Designing a nanobody against 8-oxo-dGTP diphosphatase

The target, 8-oxo-dGTP diphosphatase from Oscillospiraceae: MCSVSAAILYQHQKLLIGQRKAGDSCPLLWEFPGGKQESNETAERCVVRECREELGIVVKPLSVCYRTVYAYPDRTVRLIFFFVKKVCGKEQTYVHNKLLWVPPDKLKQYSFCPANHELIYKLSHTSLDIFEKIFGD

The starting nanobody: QVQLQESGGGLVQAGGSLRLSCAASGNVDEILVIGWYRQAPGKEREFVAGIVLEVTLYADSVKGRFTISRDNAKNTVYLQMNSLKPEDTAVYYCAAKLVPERDPYWGQGTQVTVSS

Backbone model:
Amino acid sequence: MCSVSAAILYQHQKLLIGQRKAGDSCPLLWEFPGGKQESNETAERCVVRECREELGIVVKPLSVCYRTVYAYPDRTVRLIFFFVKKVCGKEQTYVHNKLLWVPPDKLKQYSFCPANHELIYKLSHTSLDIFEKIFGD
Amino acid sequence: QVQLQESGGGLVQAGGSLRLSCAASGNVDEILVIGWYRQAPGKEREFVAGIVLEVTLYADSVKGRFTISRDNAKNTVYLQMNSLKPEDTAVYYCAAKLVPERDPYWGQGTQVTVSS
Repeated sequence: MCSVSAAILYQHQKLLIGQRKAGDSCPLLWEFPGGKQESNETAERCVVRECREELGIVVKPLSVCYRTVYAYPDRTVRLIFFFVKKVCGKEQTYVHNKLLWVPPDKLKQYSFCPANHELIYKLSHTSLDIFEKIFGD
Repeated sequence: QVQLQESGGGLVQAGGSLRLSCAASGNVDEILVIGWYRQAPGKEREFVAGIVLEVTLYADSVKGRFTISRDNAKNTVYLQMNSLKPEDTAVYYCAAKLVPERDPYWGQGTQVTVSS
């Protein structure tokens, strides 16, 4: 079983999603940026590192948004999704084919990896005032 | 649709504690937001605490004193109320919003009375 941390960024009433490259597993499907937790790494440090590596930005984790365990035919994955706030930087496509900022209610227009489907359904029905409470002071 | 059943209300001295429970049944997998509101006599119903996904939210008036938690095996949400004050006296309602429904489902309410 491996552990994955992923980042949910919210700015200007939109969430950041990335399209996986054609040569990757789940090719051309959309995801929240993230990656495998390394040895002796906390899930929070993992999501910060992955945002730097994949997007070139510095983020601060705010809270866990969602946890799930997904069983692929060959492997079980533990996923932890964090709400994170961008501290600085401009997101880059270091590992993704494309990056898009998408309003939550439009998330269902994009095809996501299967492990994300329940989360996408719930986020797409979450009102903007809840996101504003989570990400605001 | 869901059904919400509150319990745990009662009379307590100022400084005391109570634990409210809200058992949910029906289409519980469709619940997007679940939590607690309260209404004192002559006042509008106000938000107390809630759970959205795995995030807990609190009204400023109860932060540090109240804790909301969930037992997914029992489909039950709890409100632990500590350091109670007379101004916490109200009917406490469990409420849930389902995807895709806009209007919340309400329990019948449970009375909490805090004596000085």

The site comprised target strand residues S63 to R67 and F83, helical residues L119, Y121, K122, L123, H125, I130, F131, K133 and I134, and loop residues T126, S127 and D137. Numbering runs sequentially along each chain, without an antibody scheme.

Nothing was measured in the lab: the structures were predicted, and each effect was judged from a computed interface score. Every step edited the parent, the best design up to that point. The starting nanobody could not be placed reliably on the target.

1. L32->N, in CDR1, was predicted to improve binding. The nanobody now took up a defined position, with N32 hydrogen-bonded to target T126. An amide can pair with a threonine hydroxyl as leucine cannot, which may have helped fix the orientation. This design became the parent.

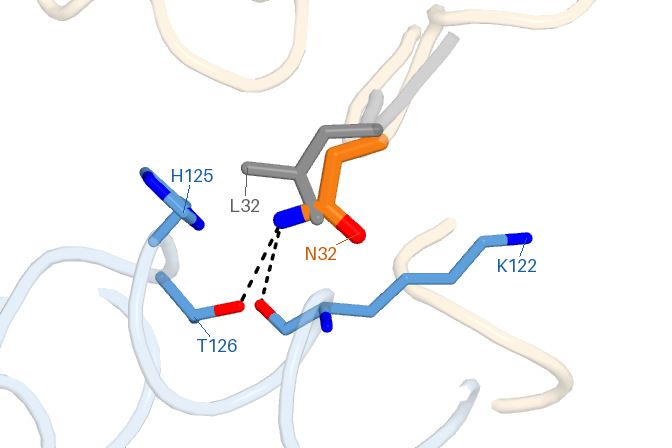
L32->N near K122, H125 and T126, with the old side chain gray, the new one orange and target residues blue. In every panel, a dashed line is a polar contact in that particular model; the discussion ignores those that don't recur across predictions.

2. V55->I, in CDR2, had a strongly negative predicted effect. The valine had rested against target F83, whereas the variant had no dependable placement. Isoleucine is only one carbon larger, so space here may have been tight. V55 stayed.

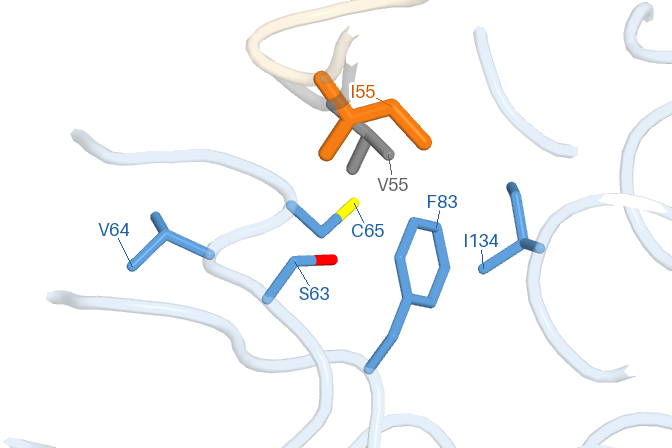
V55->I near target C65, F83 and I134.

3. N32->S, in CDR1, was far inferior by the score and was dropped. Asparagine had bonded to target T126, but with serine the complex became uncertain. Serine is also polar, so reach or geometry probably mattered as well as polarity.

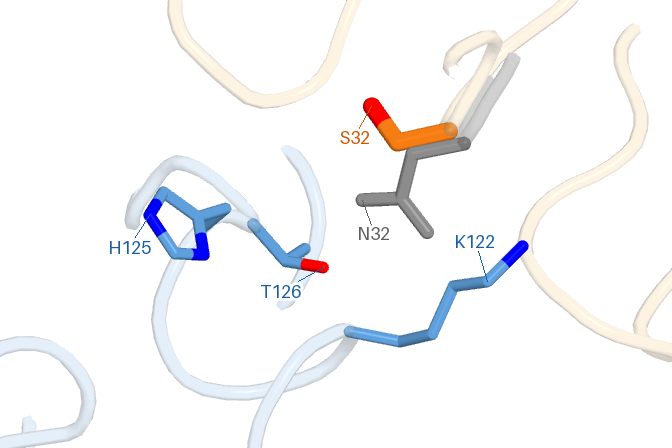
N32->S near target K122, H125 and T126.

4. N32->A was predicted to impair binding severely. Alanine has no side-chain group to bond with target T126, and again no clear binding mode emerged. This fitted a need for the amide, and the parent kept it.

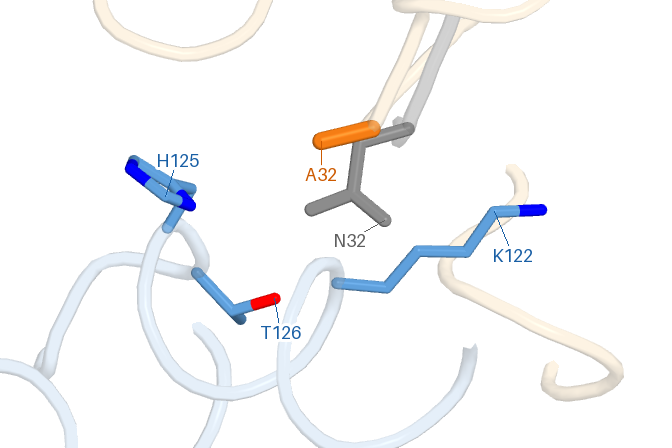
N32->A near target K122, H125 and T126.

5. For V99->R, in CDR3, the predicted effect was negative. V99 had lain against the rings of target Y121 and H125, while the variant could not be docked with confidence. A long, charged side chain may have suited that surface less than a compact nonpolar one. V99 was retained.

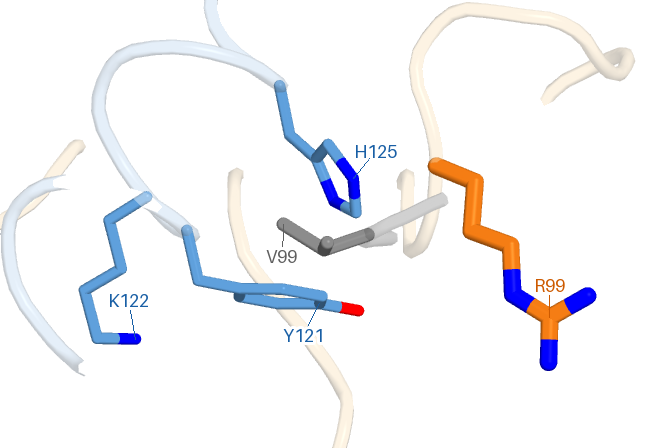
V99->R near target Y121, K122 and H125.

6. V52->G, in CDR2, scored far below the parent and was rejected. Valine had made hydrophobic contact with target I130. Glycine removes the side chain and loosens the backbone, either of which could explain why the placement became unreliable.

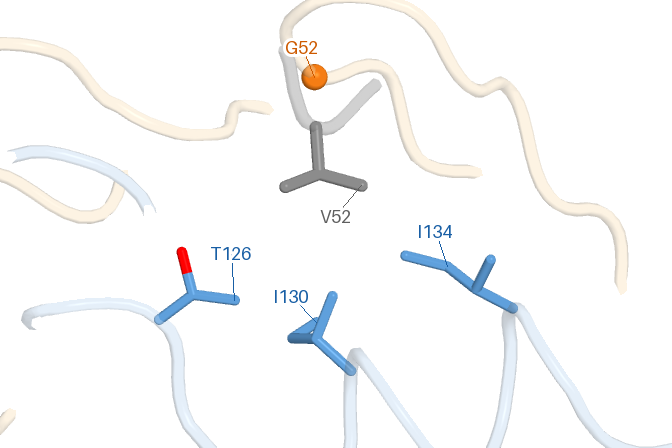
V52->G, laid onto the earlier design's pose, near target T126, I130 and I134.

7. L57->M, in CDR2, had a large negative predicted effect and was not kept. Leucine had leaned on target K133 and I134, but with methionine the model found no convincing arrangement. The contacts did not explain so large a loss from so conservative an edit.

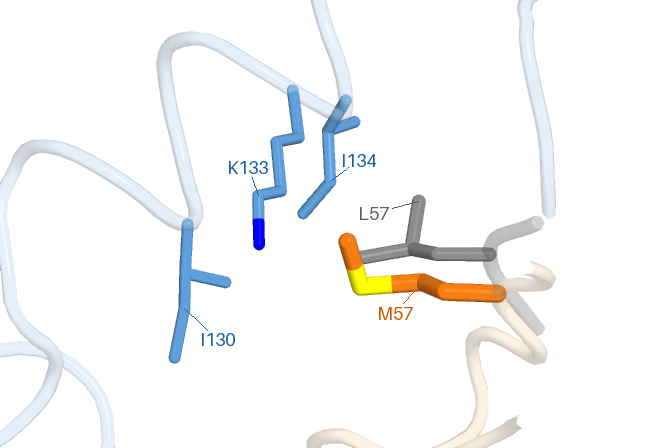
L57->M near target I130, K133 and I134.

8. V52->Y was predicted to improve binding greatly. Valine had reached only target I130, whereas tyrosine lay against F83, T126, I130 and I134 and hydrogen-bonded to T126. Binder V33 also gained contact with target I130, and binder V55 with target C65. The ring apparently filled a hydrophobic hollow between strand and helix while providing a polar partner for the threonine. The new parent carried L32->N/V52->Y.

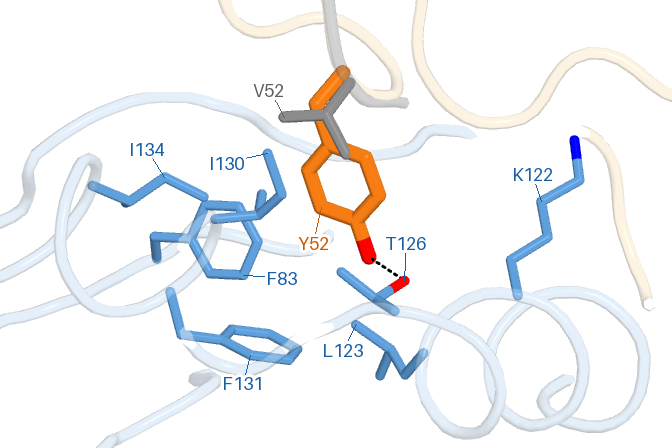
V52->Y among target F83, L123, T126, I130 and I134.

9. Y52->L was markedly inferior by the score. Leucine only grazed target T126, I130 and I134, losing the F83 contact and the hydrogen bond, and binder P100 left target H125. New hydrogen bonds from binder I31 and N32 to target K122 and H125, and contact between binder L53 and target Y66, did not compensate. Hydrophobicity alone seemed insufficient, although the roles of ring and hydroxyl were not separated. Y52 remained.

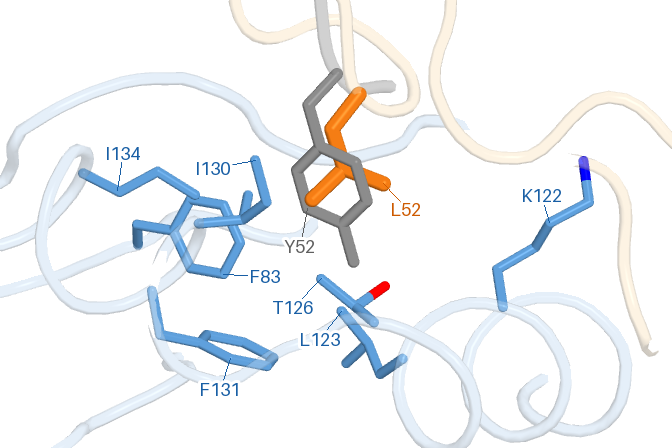
Y52->L among target F83, T126, I130 and I134.

10. P100->Q, in CDR3, had an essentially neutral predicted effect. Proline had touched target H125; glutamine instead lay against Y121 and hydrogen-bonded to it, and binder E30 also bonded to Y121. Polar groups give up bonds to water on binding, so the new bonds may have brought little net gain. The parent was unchanged.

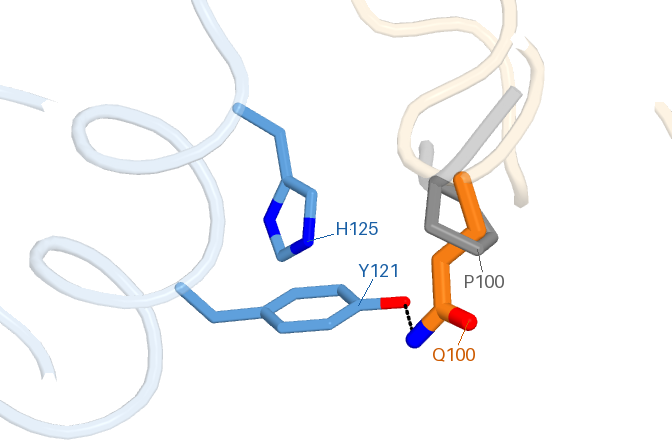
P100->Q near target Y121 and H125.

11. L57->M, now in the Y52 parent, scored about level and was not adopted. Methionine met target K133 and I134 just as leucine had. The contrast with step 7 suggested that Y52 had made the modelled interface more tolerant. An edit's effect can depend on the design that receives it.

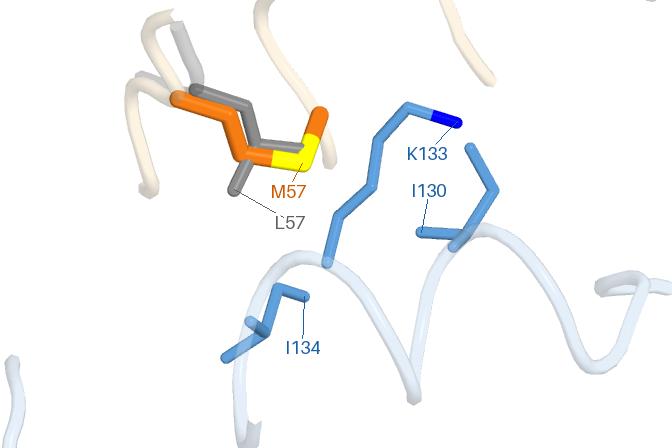
L57->M near target I130, K133 and I134.

12. K97->N, in CDR3, was predicted to impair binding. Lysine had only brushed target S127 and D129, and asparagine made no lasting contact. Binder V55 also lost target C65, and binder P100 lost target H125. The lysine may have offered charge attraction to D129 or supported the loop, though its faint contacts left the cause unclear. K97 was kept.

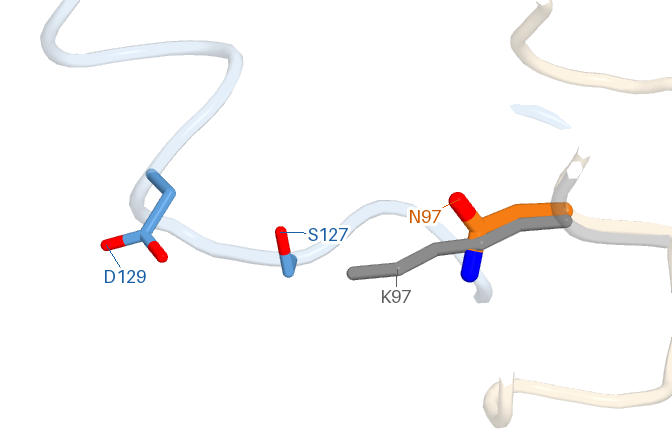
K97->N near target S127 and D129.

13. L57->Y was superior by the score. Tyrosine preserved the contacts with target K133 and I134 and added I130. Binder Y52 now also reached target L123, and binder V55 reached target I134. A broad ring probably covered this helix face more fully than leucine or methionine. The parent became L32->N/V52->Y/L57->Y.

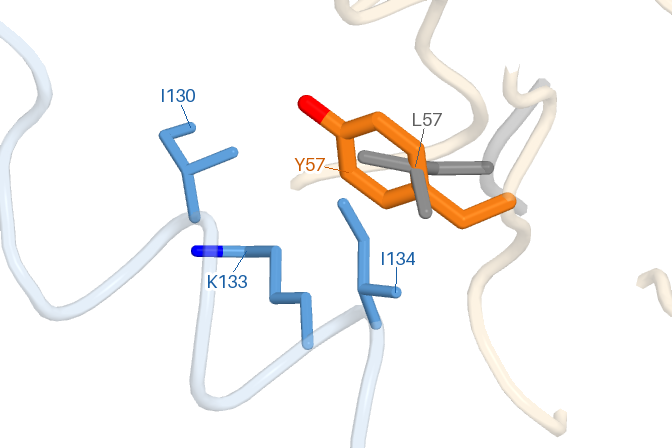
L57->Y near target I130, K133 and I134.

14. P100->Q, in this parent, made little predicted difference. Glutamine again traded contact with target H125 for contact and a hydrogen bond with Y121. Binder N32 lost a bond that the parent made to the backbone of target K122. The exchanges appeared to balance, and proline stayed.

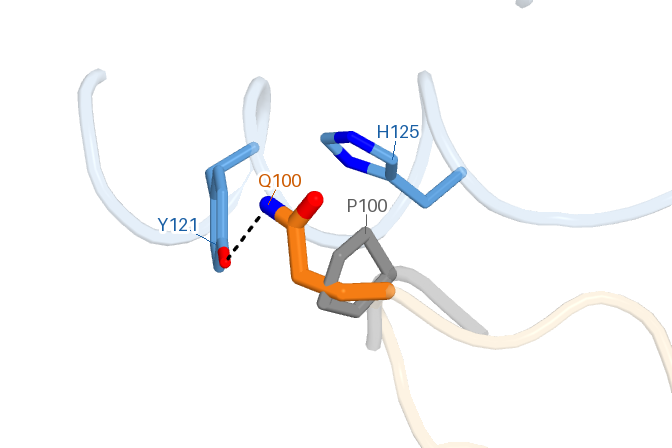
P100->Q near target Y121 and H125.

15. E54->F, in CDR2, was predicted to impair binding sharply. Both residues made a main-chain hydrogen bond with target C65 and rested on C65 and Y66. Only glutamate engaged R67, through close contact, a salt bridge and a hydrogen bond to its backbone. Binder V55 gained target S63, while binder N32 lost its bond to target K122. Losing the acidic partner for R67 was the likeliest cause, and E54 was retained.

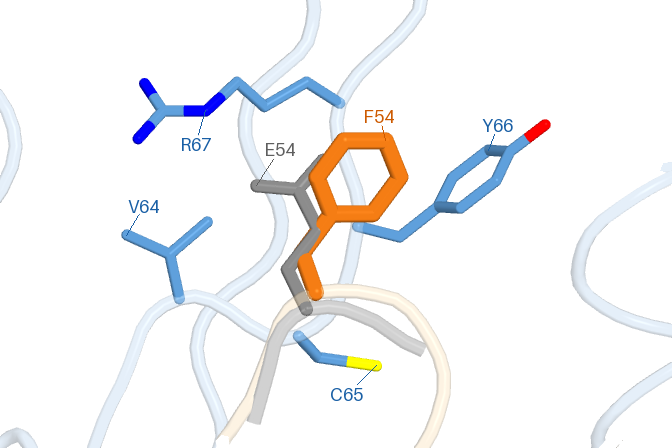
E54->F near target C65, Y66 and R67.

16. With N32->Y, the predicted effect was strongly negative. Asparagine had bonded to target T126 and the K122 backbone; tyrosine merely leaned on T126 and bonded to the H125 backbone instead. Binder V55 gained target S63, but binder Y52 lost target L123 and binder P100 lost target H125. The bulky ring probably disturbed its neighbours as well as losing the amide's bonds. N32 stayed.

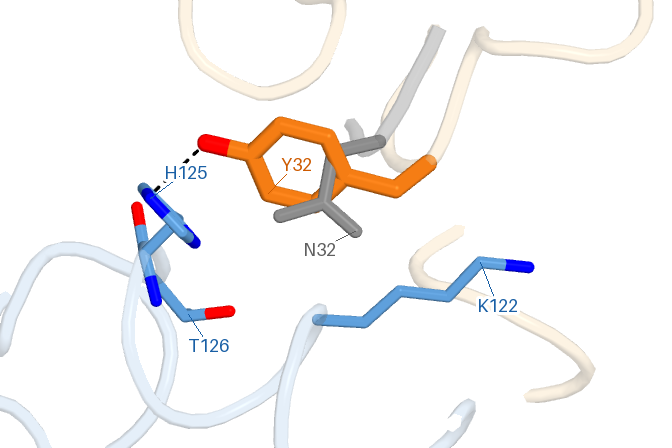
N32->Y near target K122, H125 and T126.

The best design overall was L32->N/V52->Y/L57->Y, from step 13. It was far superior to the start by the score, and its interface was predicted with confidence.

Its sequence: QVQLQESGGGLVQAGGSLRLSCAASGNVDEINVIGWYRQAPGKEREFVAGIYLEVTYYADSVKGRFTISRDNAKNTVYLQMNSLKPEDTAVYYCAAKLVPERDPYWGQGTQVTVSS

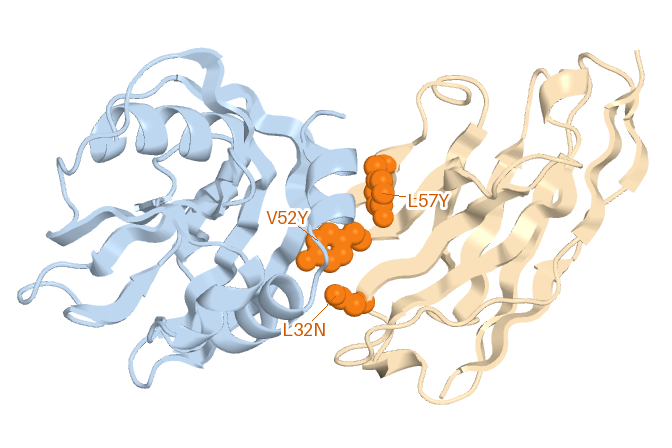
The final complex, with the target pale blue, the binder pale orange and side chains that differ from the start as orange spheres.

The predictions favored a binder that covered the target's hydrophobic patch of F83, L123, I130 and I134, with specific polar bonds around it. CDR2 carried much of this interface. It needed tyrosine at 52 to span the patch and bond to target T126, and preferred tyrosine at 57 over target I130, K133 and I134. Compact V55 suited target F83, and acidic E54 suited target R67. In CDR1, position 32 favored asparagine, bonded to target T126 and the K122 backbone. In CDR3, nonpolar V99 against target Y121 and H125 and basic K97 were worth keeping, while 100 accepted proline or glutamine. Binder V33, F47 and L53 also touched the target but were never varied.

The predictions argued against glycine or aliphatic residues in place of Y52, and against leucine, serine, alanine or tyrosine at 32. They also disfavored phenylalanine at 54 and asparagine at 97. Isoleucine at 55 and arginine at 99 fared poorly too, though both were tried only before Y52 was in place.